Engineer: What surface of the target does the binder cover?

Analyst: It covers a patch of strands and neighbouring loops on an (S)-ureidoglycine aminohydrolase cupin domain-containing protein from Pseudomonadota. Acidic side chains are scattered among prolines, threonines and a few larger hydrophobic residues. All structures and binding effects here are computed predictions, not experimental measurements.

Engineer: The target sequence is: MTDFQTFAHLASIDLGEPEPKPTSISGDQFEASTTLWTSPDGALEVGVWECTPGRFTASRETNSETCHIVSGRVSLHGPDGRSEDVGPGEMLVLPKGWKGEWTIHEKTRKLYILHFEA

The starting design, a 94-residue minibinder, is: SDLEEFRYFYRQFRKRIEELRGRQPEEERRRIERFAERIRERLFEGFEREVAVTVEEAERLMEEAGLSPEVAQFLVRAFRRFLSEARLVFPFYQ

This is the structural model for those sequences.
């Protein structure tokens, strides 16, 4: 038997101590996250993440990522040089295989869903 | 480059291991801990020698620990996530 779960206060939930972000290109970013839920087989992970302003590299070799921006503002920089801004109440999808960069314009918090395809 | 950065990536991987372990019956928790100890030793030995740990090596350690198929599938996914992050920073992970 399985039942539903709910998660309140995403904008303010404690993410623990921020740590230096190793993939930061600007070199001065901090990030924190907490996992809210994972599927039993690990194919899905849901969490909240927060990061300070700056620019970092990212890769989604093993999974896609769907994000809802809870607060802040970011830009995504794709492999072909295209960029787009994403702000509060908006969402983005990074397909599996995506490589690129993020710019964090102001401290940004997101809800994320990772899907690890077989 | 930095041991602290490698430790950070390892801690993210370890968090996923612990979340899984907390959902398992005692016997499987013990098997997961044996795997976790072995993979940790391999990862940090590899870091010191600038030799990457492969998915194949991780899978071998899971088999040696006797993990159930569902647990092993979870851990392979967690380990692939670690690899994808480490590759962005450390040249010996490509």
């Amino acid at each position: 038997m399985t039942d539903f779960q709910t998660f309140a206060h995403l904008a303010s939930i404690d993410l623990g101590e921020p740590e230096p972000k190793p993939t930061s290109i600007s070199g001065d970013q901090f990030e924190a996250s907490t996992t809210l839920w994972t599927s039993p087989d690990g194919a899905l992970e849901v969490g909240v993440w927060e990061c300070t302003p700056g620019r970092f590299t990212a890769s989604r070799e093993t999974n896609s990522e769907t994000c809802h921006i809870v607060s802040g503002r970011v830009s995504l920089h794709g492999p072909d040089g295209r960029s787009e801004d994403v702000g509060p109440g908006e969402m983005l999808v990074l397909p599996k295989g995506w490589k690129g960069e993020w710019t964090i314009h102001e401290k940004t918090r997101k809800l994320y869903i990772l899907h690890f395809e077989a | 480059s930095d041991l602290e950065e490698f430790r950070y990536f390892y801690r993210q991987f370890r968090k996923r291991i612990e979340e899984l372990r907390g959902r398992q019956p005692e016997e499987e928790r013990r098997r997961i801990e044996r795997f976790a100890e072995r993979i940790r030793e391999r990862l940090f030995e590899g870091f010191e020698r600038e030799v990457a740990v492969t998915v194949e090596e991780a899978e071998r350690l899971m088999e040696e620990a006797g993990l159930s198929p569902e647990v092993a599938q979870f851990l392979v996914r967690a380990f692939r996530r670690f690899l994808s992050e480490a590759r962005l920073v450390f040249p010996f992970y490509q």

Each variant makes swaps in the running best binder and is compared with it. What does R77Y do?

Analyst: The predicted effect is neutral, so the start remains the running best. On binder helix 4, R77 forms a salt bridge with target D41, hydrogen bonds to its backbone, and lies against G42, A43 and F116. Tyrosine gives up the polar links but keeps the packing, which suggests that a ring is an adequate substitute here.

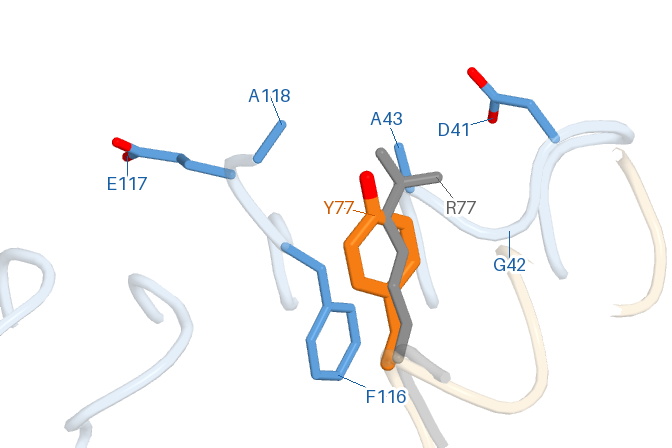
R77Y, with the old side chain gray, the new one orange, and target residues including D41, G42, A43 and F116 blue. In every panel, a dashed line is a polar contact in that particular model; only those that persist from model to model count as bonds in the text.

Engineer: What about R23Q/R77H?

Analyst: By the model, binding is about as likely as before, and neither swap is kept. On helix 1, glutamine loses the hydrogen bonds R23 makes to target T38. H77 retains only target F116, and binder F74 slips off target D41. The contacts don't explain why these losses cost so little.

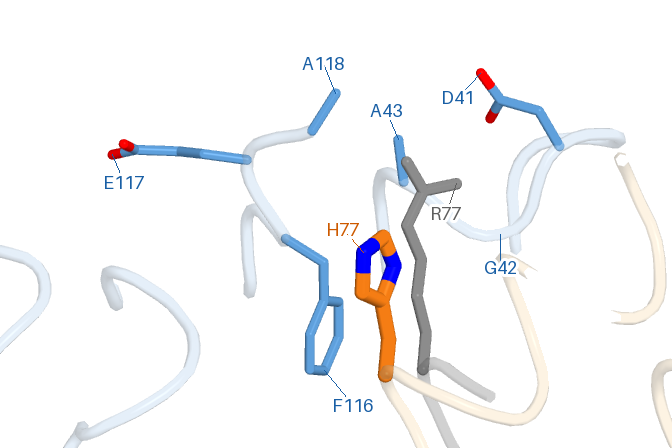
R77H beside target D41, G42, A43 and F116.

Engineer: And L88E?

Analyst: It is expected to make little difference, so leucine stays. L88, on helix 4, rests against target T23, A58 and S59, whereas glutamate hydrogen bonds to the side chain and backbone of S59. Those bonds may offset both the lost packing and the loss of some helix 1 contacts, including the salt bridge from binder R16 to target E45.

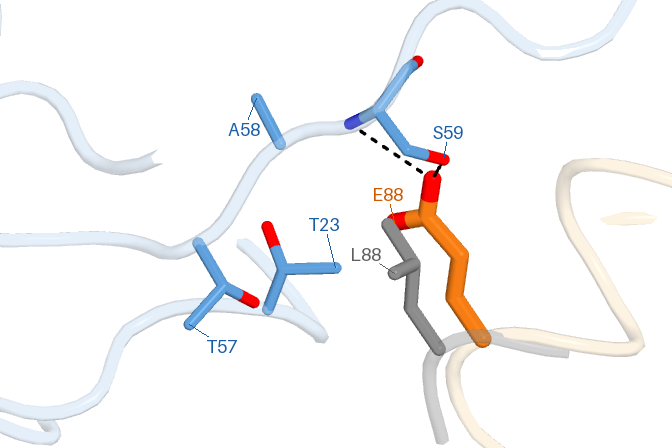
L88E among target T23, T57, A58 and S59.

Engineer: How does the binder fare with E19I?

Analyst: It is predicted to bind much more tightly, and this variant becomes the running best. The glutamate on helix 1 only grazes target T38. Isoleucine settles against target T35, and binder R23 gains packing with T38. A branched hydrocarbon probably suits the methyl group of that strand threonine, and it also removes a negative charge facing an acidic target.

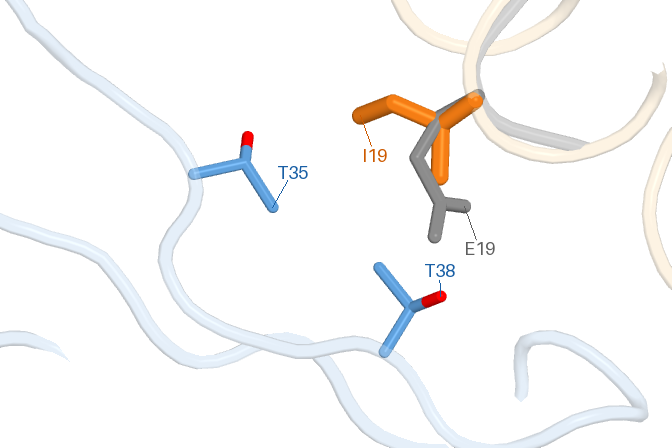
Binder swap E19I with target T35 and T38.

Engineer: With I19 in place, what comes of F9R/F74W?

Analyst: The pair is expected to hurt badly and is dropped. In the running best, F9 on helix 1 lies against target P22, while F74 on helix 4 covers target T38, D41 and G42. The variant has no reliably predicted placement on the target, so its contacts can't be described. Either the new charge or the larger ring could be responsible, or both.

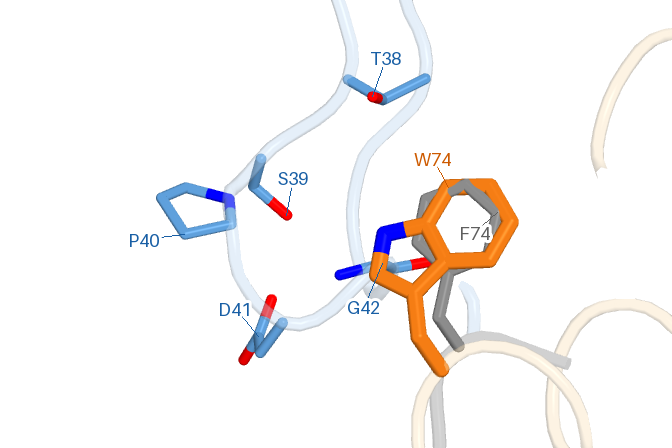
F74W beside the target stretch from T38 to G42.

Engineer: What does R77Y do on the I19 background?

Analyst: Predicted binding is again essentially unchanged, and R77 stays. Tyrosine lies against target D41 as well as G42, A43 and F116. Its broad face plausibly makes up for the arginine's salt bridge and hydrogen bond.

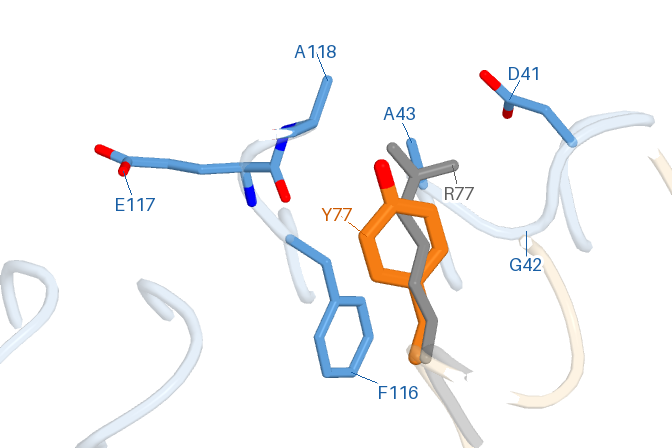
R77Y near target D41, G42, A43 and F116.

Engineer: How about L88V?

Analyst: The predicted effect is negative. Valine still touches target T23 but lacks leucine's contacts with A58 and S59, probably because it is shorter. Binder R80 also leaves target T62, and binder V89 leaves target P22, so the disturbance extends along helix 4.

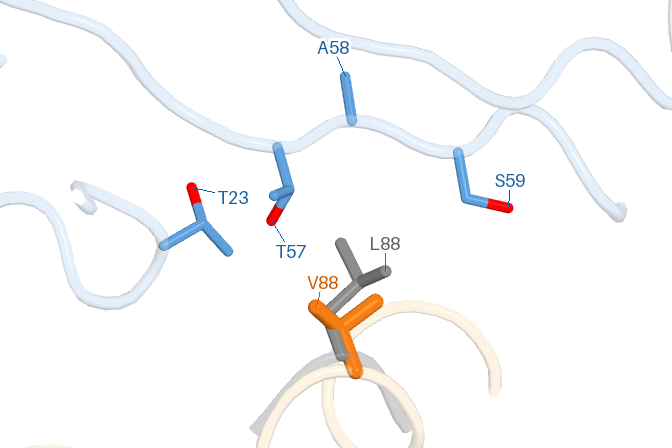
L88V with target T23, T57, A58 and S59.

Engineer: What happens with F74N?

Analyst: That variant is far less likely to bind, by the model. Asparagine hydrogen bonds to the backbone of target D41, but the ring's packing over T38, D41 and G42 is gone, as is the salt bridge from binder R77 to D41. The phenyl ring appears to seat helix 4 on this loop in a way that a small polar group cannot.

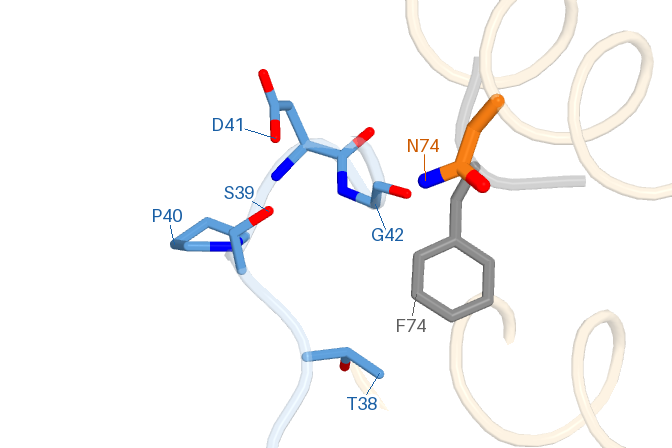
F74N next to target T38, S39, P40, D41 and G42.

Engineer: And with L88F?

Analyst: It is predicted to bind much more weakly. Phenylalanine keeps target T23 and S59 but loses A58, and binder R80 and V89 lose their packing, as they do with valine. Being hydrophobic is apparently not enough at this position, where a rigid ring seems to fit less well than leucine.

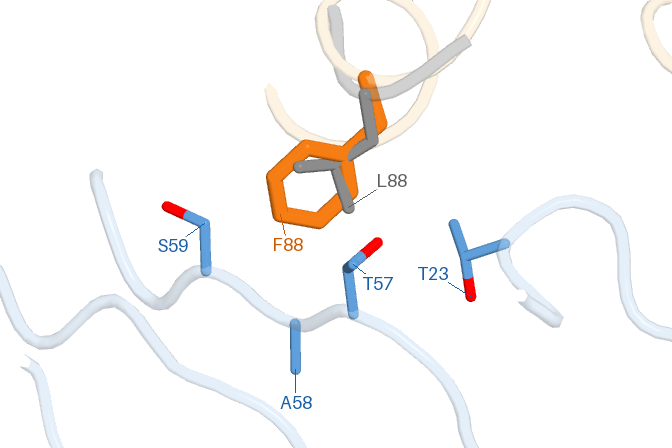
L88F amid target T23, T57, A58 and S59.

Engineer: What is the effect of E5K?

Analyst: It is expected to help, and K5 joins I19 in the running best. Both glutamate and lysine lie against target P22 from helix 1, and binder V89 loses its packing there, so the contacts don't account for the gain. Longer-range attraction is a reasonable guess, since target E19 and E31 make this area acidic.

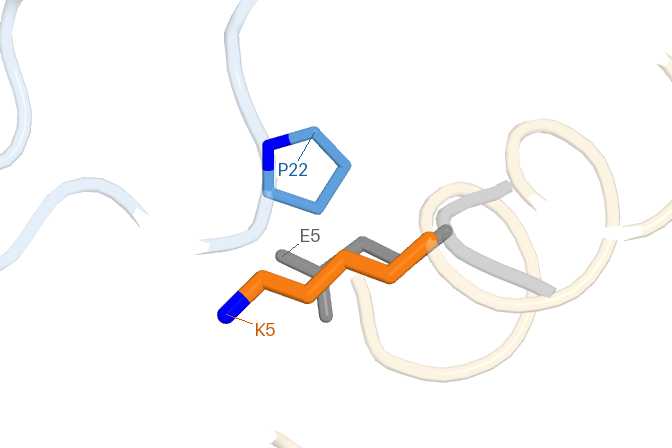
E5K alongside target P22.

Engineer: What does R23Y/E70F do to that design?

Analyst: Its predicted effect is negative, so both swaps are left behind. Y23 keeps a hydrogen bond to the backbone of target T38, but trades arginine's other T38 contacts for packing against S39 and P40. On helix 4, F70 touches target P40 and D41 just as glutamate does. The lost bond to the threonine hydroxyl may matter, though R23Q is tolerated in an earlier pair, and neither swap is isolated here.

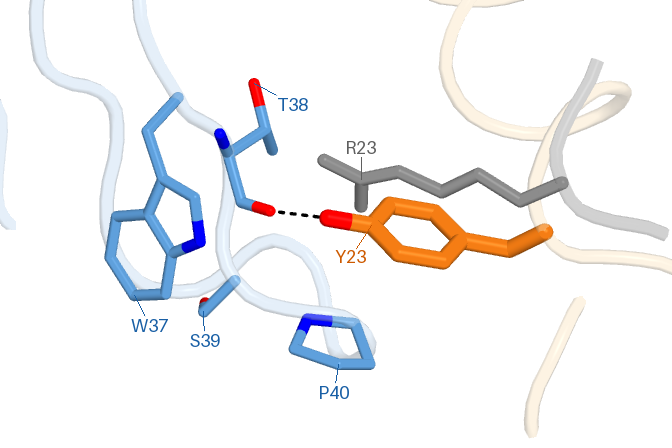
R23Y beside target W37, T38, S39 and P40.

Engineer: How does R11N compare?

Analyst: This variant is predicted to bind more weakly. R11, on helix 1, forms a salt bridge with the target's E19, while asparagine makes no lasting contact. It probably lacks both the reach and the charge to engage that loop glutamate.

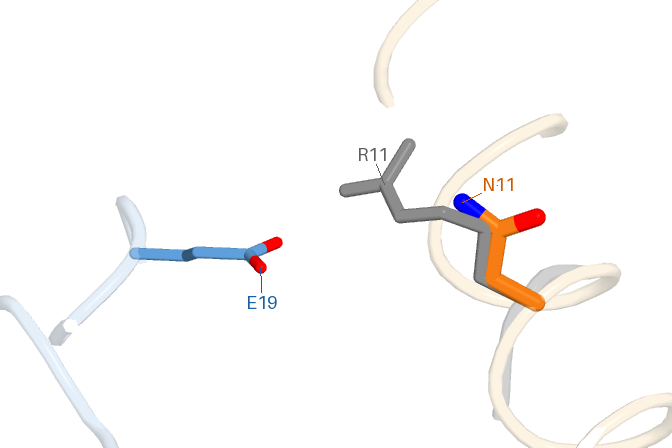
R11N with the target's E19.

Engineer: What about L88Y?

Analyst: It is expected to hurt a great deal. Leucine in the current running best nestles among target T23, T57, A58 and S59, and tyrosine retains only T23. As with phenylalanine, the ring seems poorly matched to this stretch of surface.

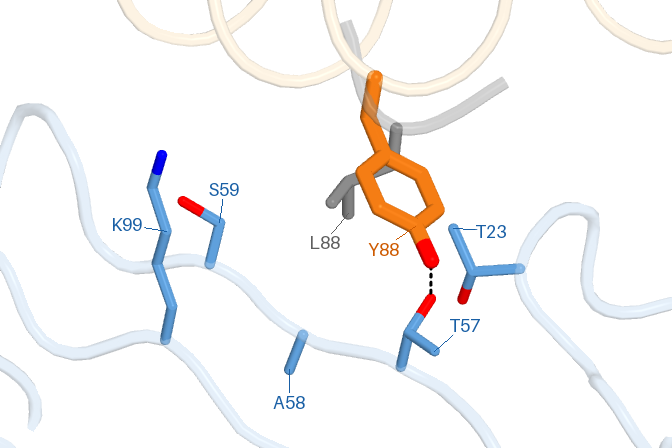
L88Y near target T23, T57, A58, S59 and K99.

Engineer: And L88H/V89G?

Analyst: By the model, this pair makes binding far less likely. Histidine touches target T23 and hydrogen bonds to T57, but gives up A58 and S59. Glycine removes V89's faint contact with target P22 and T23, and binder R80 comes away from target T62. Glycine can also loosen a helix, so either swap may contribute.

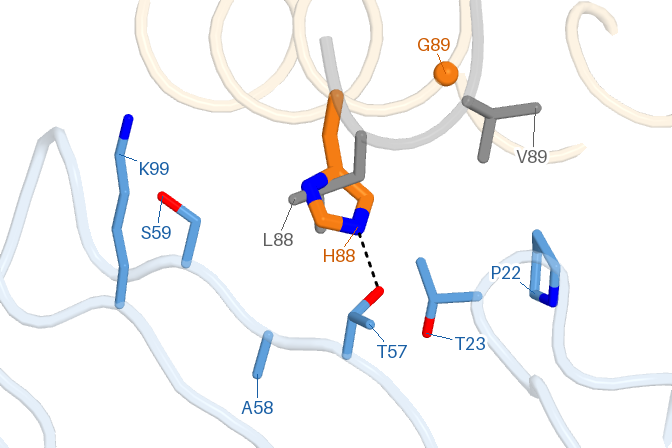
L88H/V89G with target P22, T23, T57, A58 and S59.

Engineer: What follows from F9Y?

Analyst: The swap is expected to hurt. Either ring lies against target P22, but with tyrosine, binder L88 loses target T57. The added hydroxyl may be awkward to bury or may nudge the binder, although the local contacts offer no clear reason.

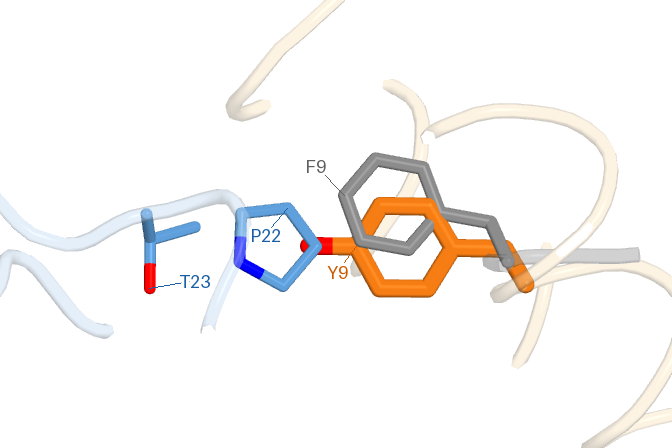
F9Y next to target P22 and T23.

Engineer: How does R81I/L88Y turn out?

Analyst: It is predicted to bind more weakly and is not kept. R81, on helix 4, touches target L114 and sits near the like charge of target R60. Isoleucine removes the binder's charge there and meets target F116. Y88 loses target T23 but covers T57, A58 and S59, with a hydrogen bond to the A58 backbone, and binder V89 regains target P22. The penalty is milder than for L88Y alone, which hints that R81I partly compensates.

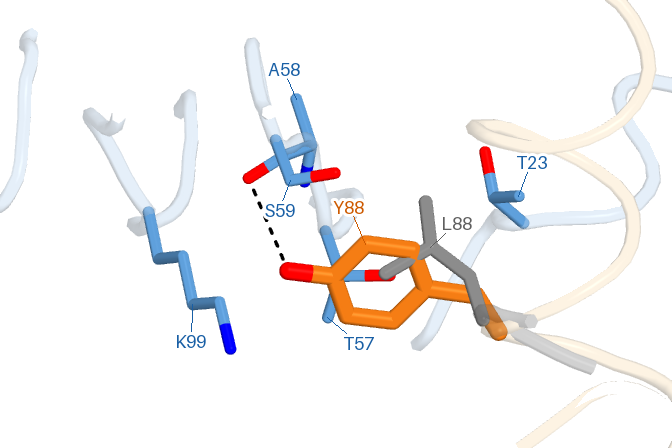
L88Y among target T23, T57, A58, S59 and K99.

Engineer: What does E70M/R77E do?

Analyst: It is expected to hurt severely and is dropped. M70 loses the packing on target P40 and only brushes D41. E77 keeps just target F116, giving up arginine's polar links to D41 and its contact with G42 and A43. Repulsion between E77 and target D41 is plausible, but the two swaps can't be separated.

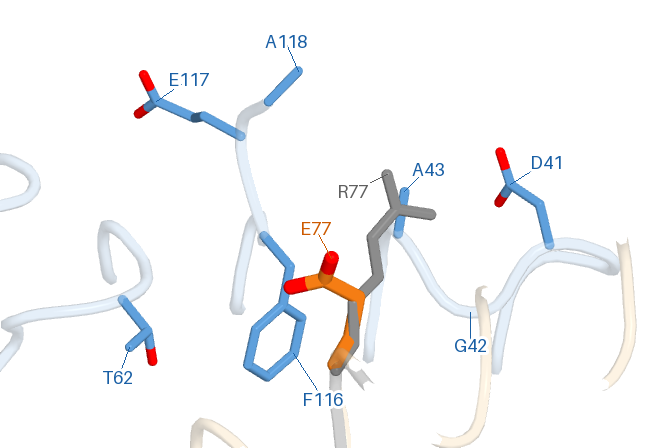
R77E near target D41, G42, A43, T62 and F116.

Engineer: What about R77Y/R81Y?

Analyst: The predicted effect is positive, and both swaps enter the running best. Y77 exchanges arginine's polar links for packing across target D41, G42, A43 and F116. Y81 keeps target L114, adds N63 and F116, and removes a positive charge from beside target R60. R77Y alone is neutral on earlier backgrounds, which points to Y81 or to the two rings working together, but no variant isolates R81Y.

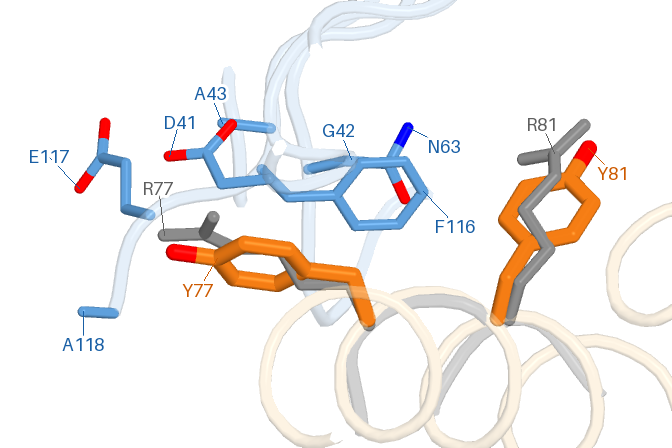
R77Y/R81Y with target D41, G42, A43, N63 and F116.

Engineer: Which design comes out best overall?

Analyst: The overall best carries E5K/E19I/R77Y/R81Y. It is predicted to bind far more tightly than the start, with a confidently modelled interface. Its sequence is: SDLEKFRYFYRQFRKRIEILRGRQPEEERRRIERFAERIRERLFEGFEREVAVTVEEAERLMEEAGLSPEVAQFLVYAFRYFLSEARLVFPFYQ

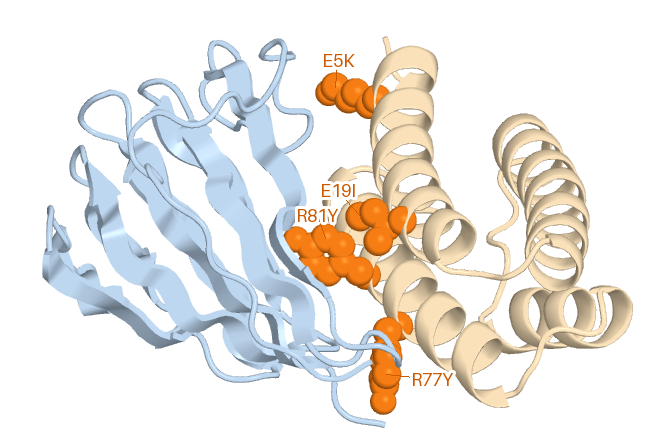
The final complex, with the target pale blue, the binder pale orange, and side chains that differ from the start as orange spheres.

Engineer: What does this target want from a binder?

Analyst: The predictions favor closely fitted packing from helices 1 and 4. On helix 1, that means isoleucine at 19 against target T35, phenylalanine at 9 against target P22, arginine at 11 for the target's E19, and lysine over glutamate at 5. On helix 4, they favor phenylalanine at 74 over the target's D41 loop, leucine at 88 between target T23 and A58, and tyrosines together at 77 and 81 around target F116.

They disfavor asparagine at binder positions 11 and 74, tyrosine at 9, and valine or an aromatic ring at 88, although glutamate is tolerated there. An acidic side chain at 77 also looks risky, but that evidence comes only from a paired swap.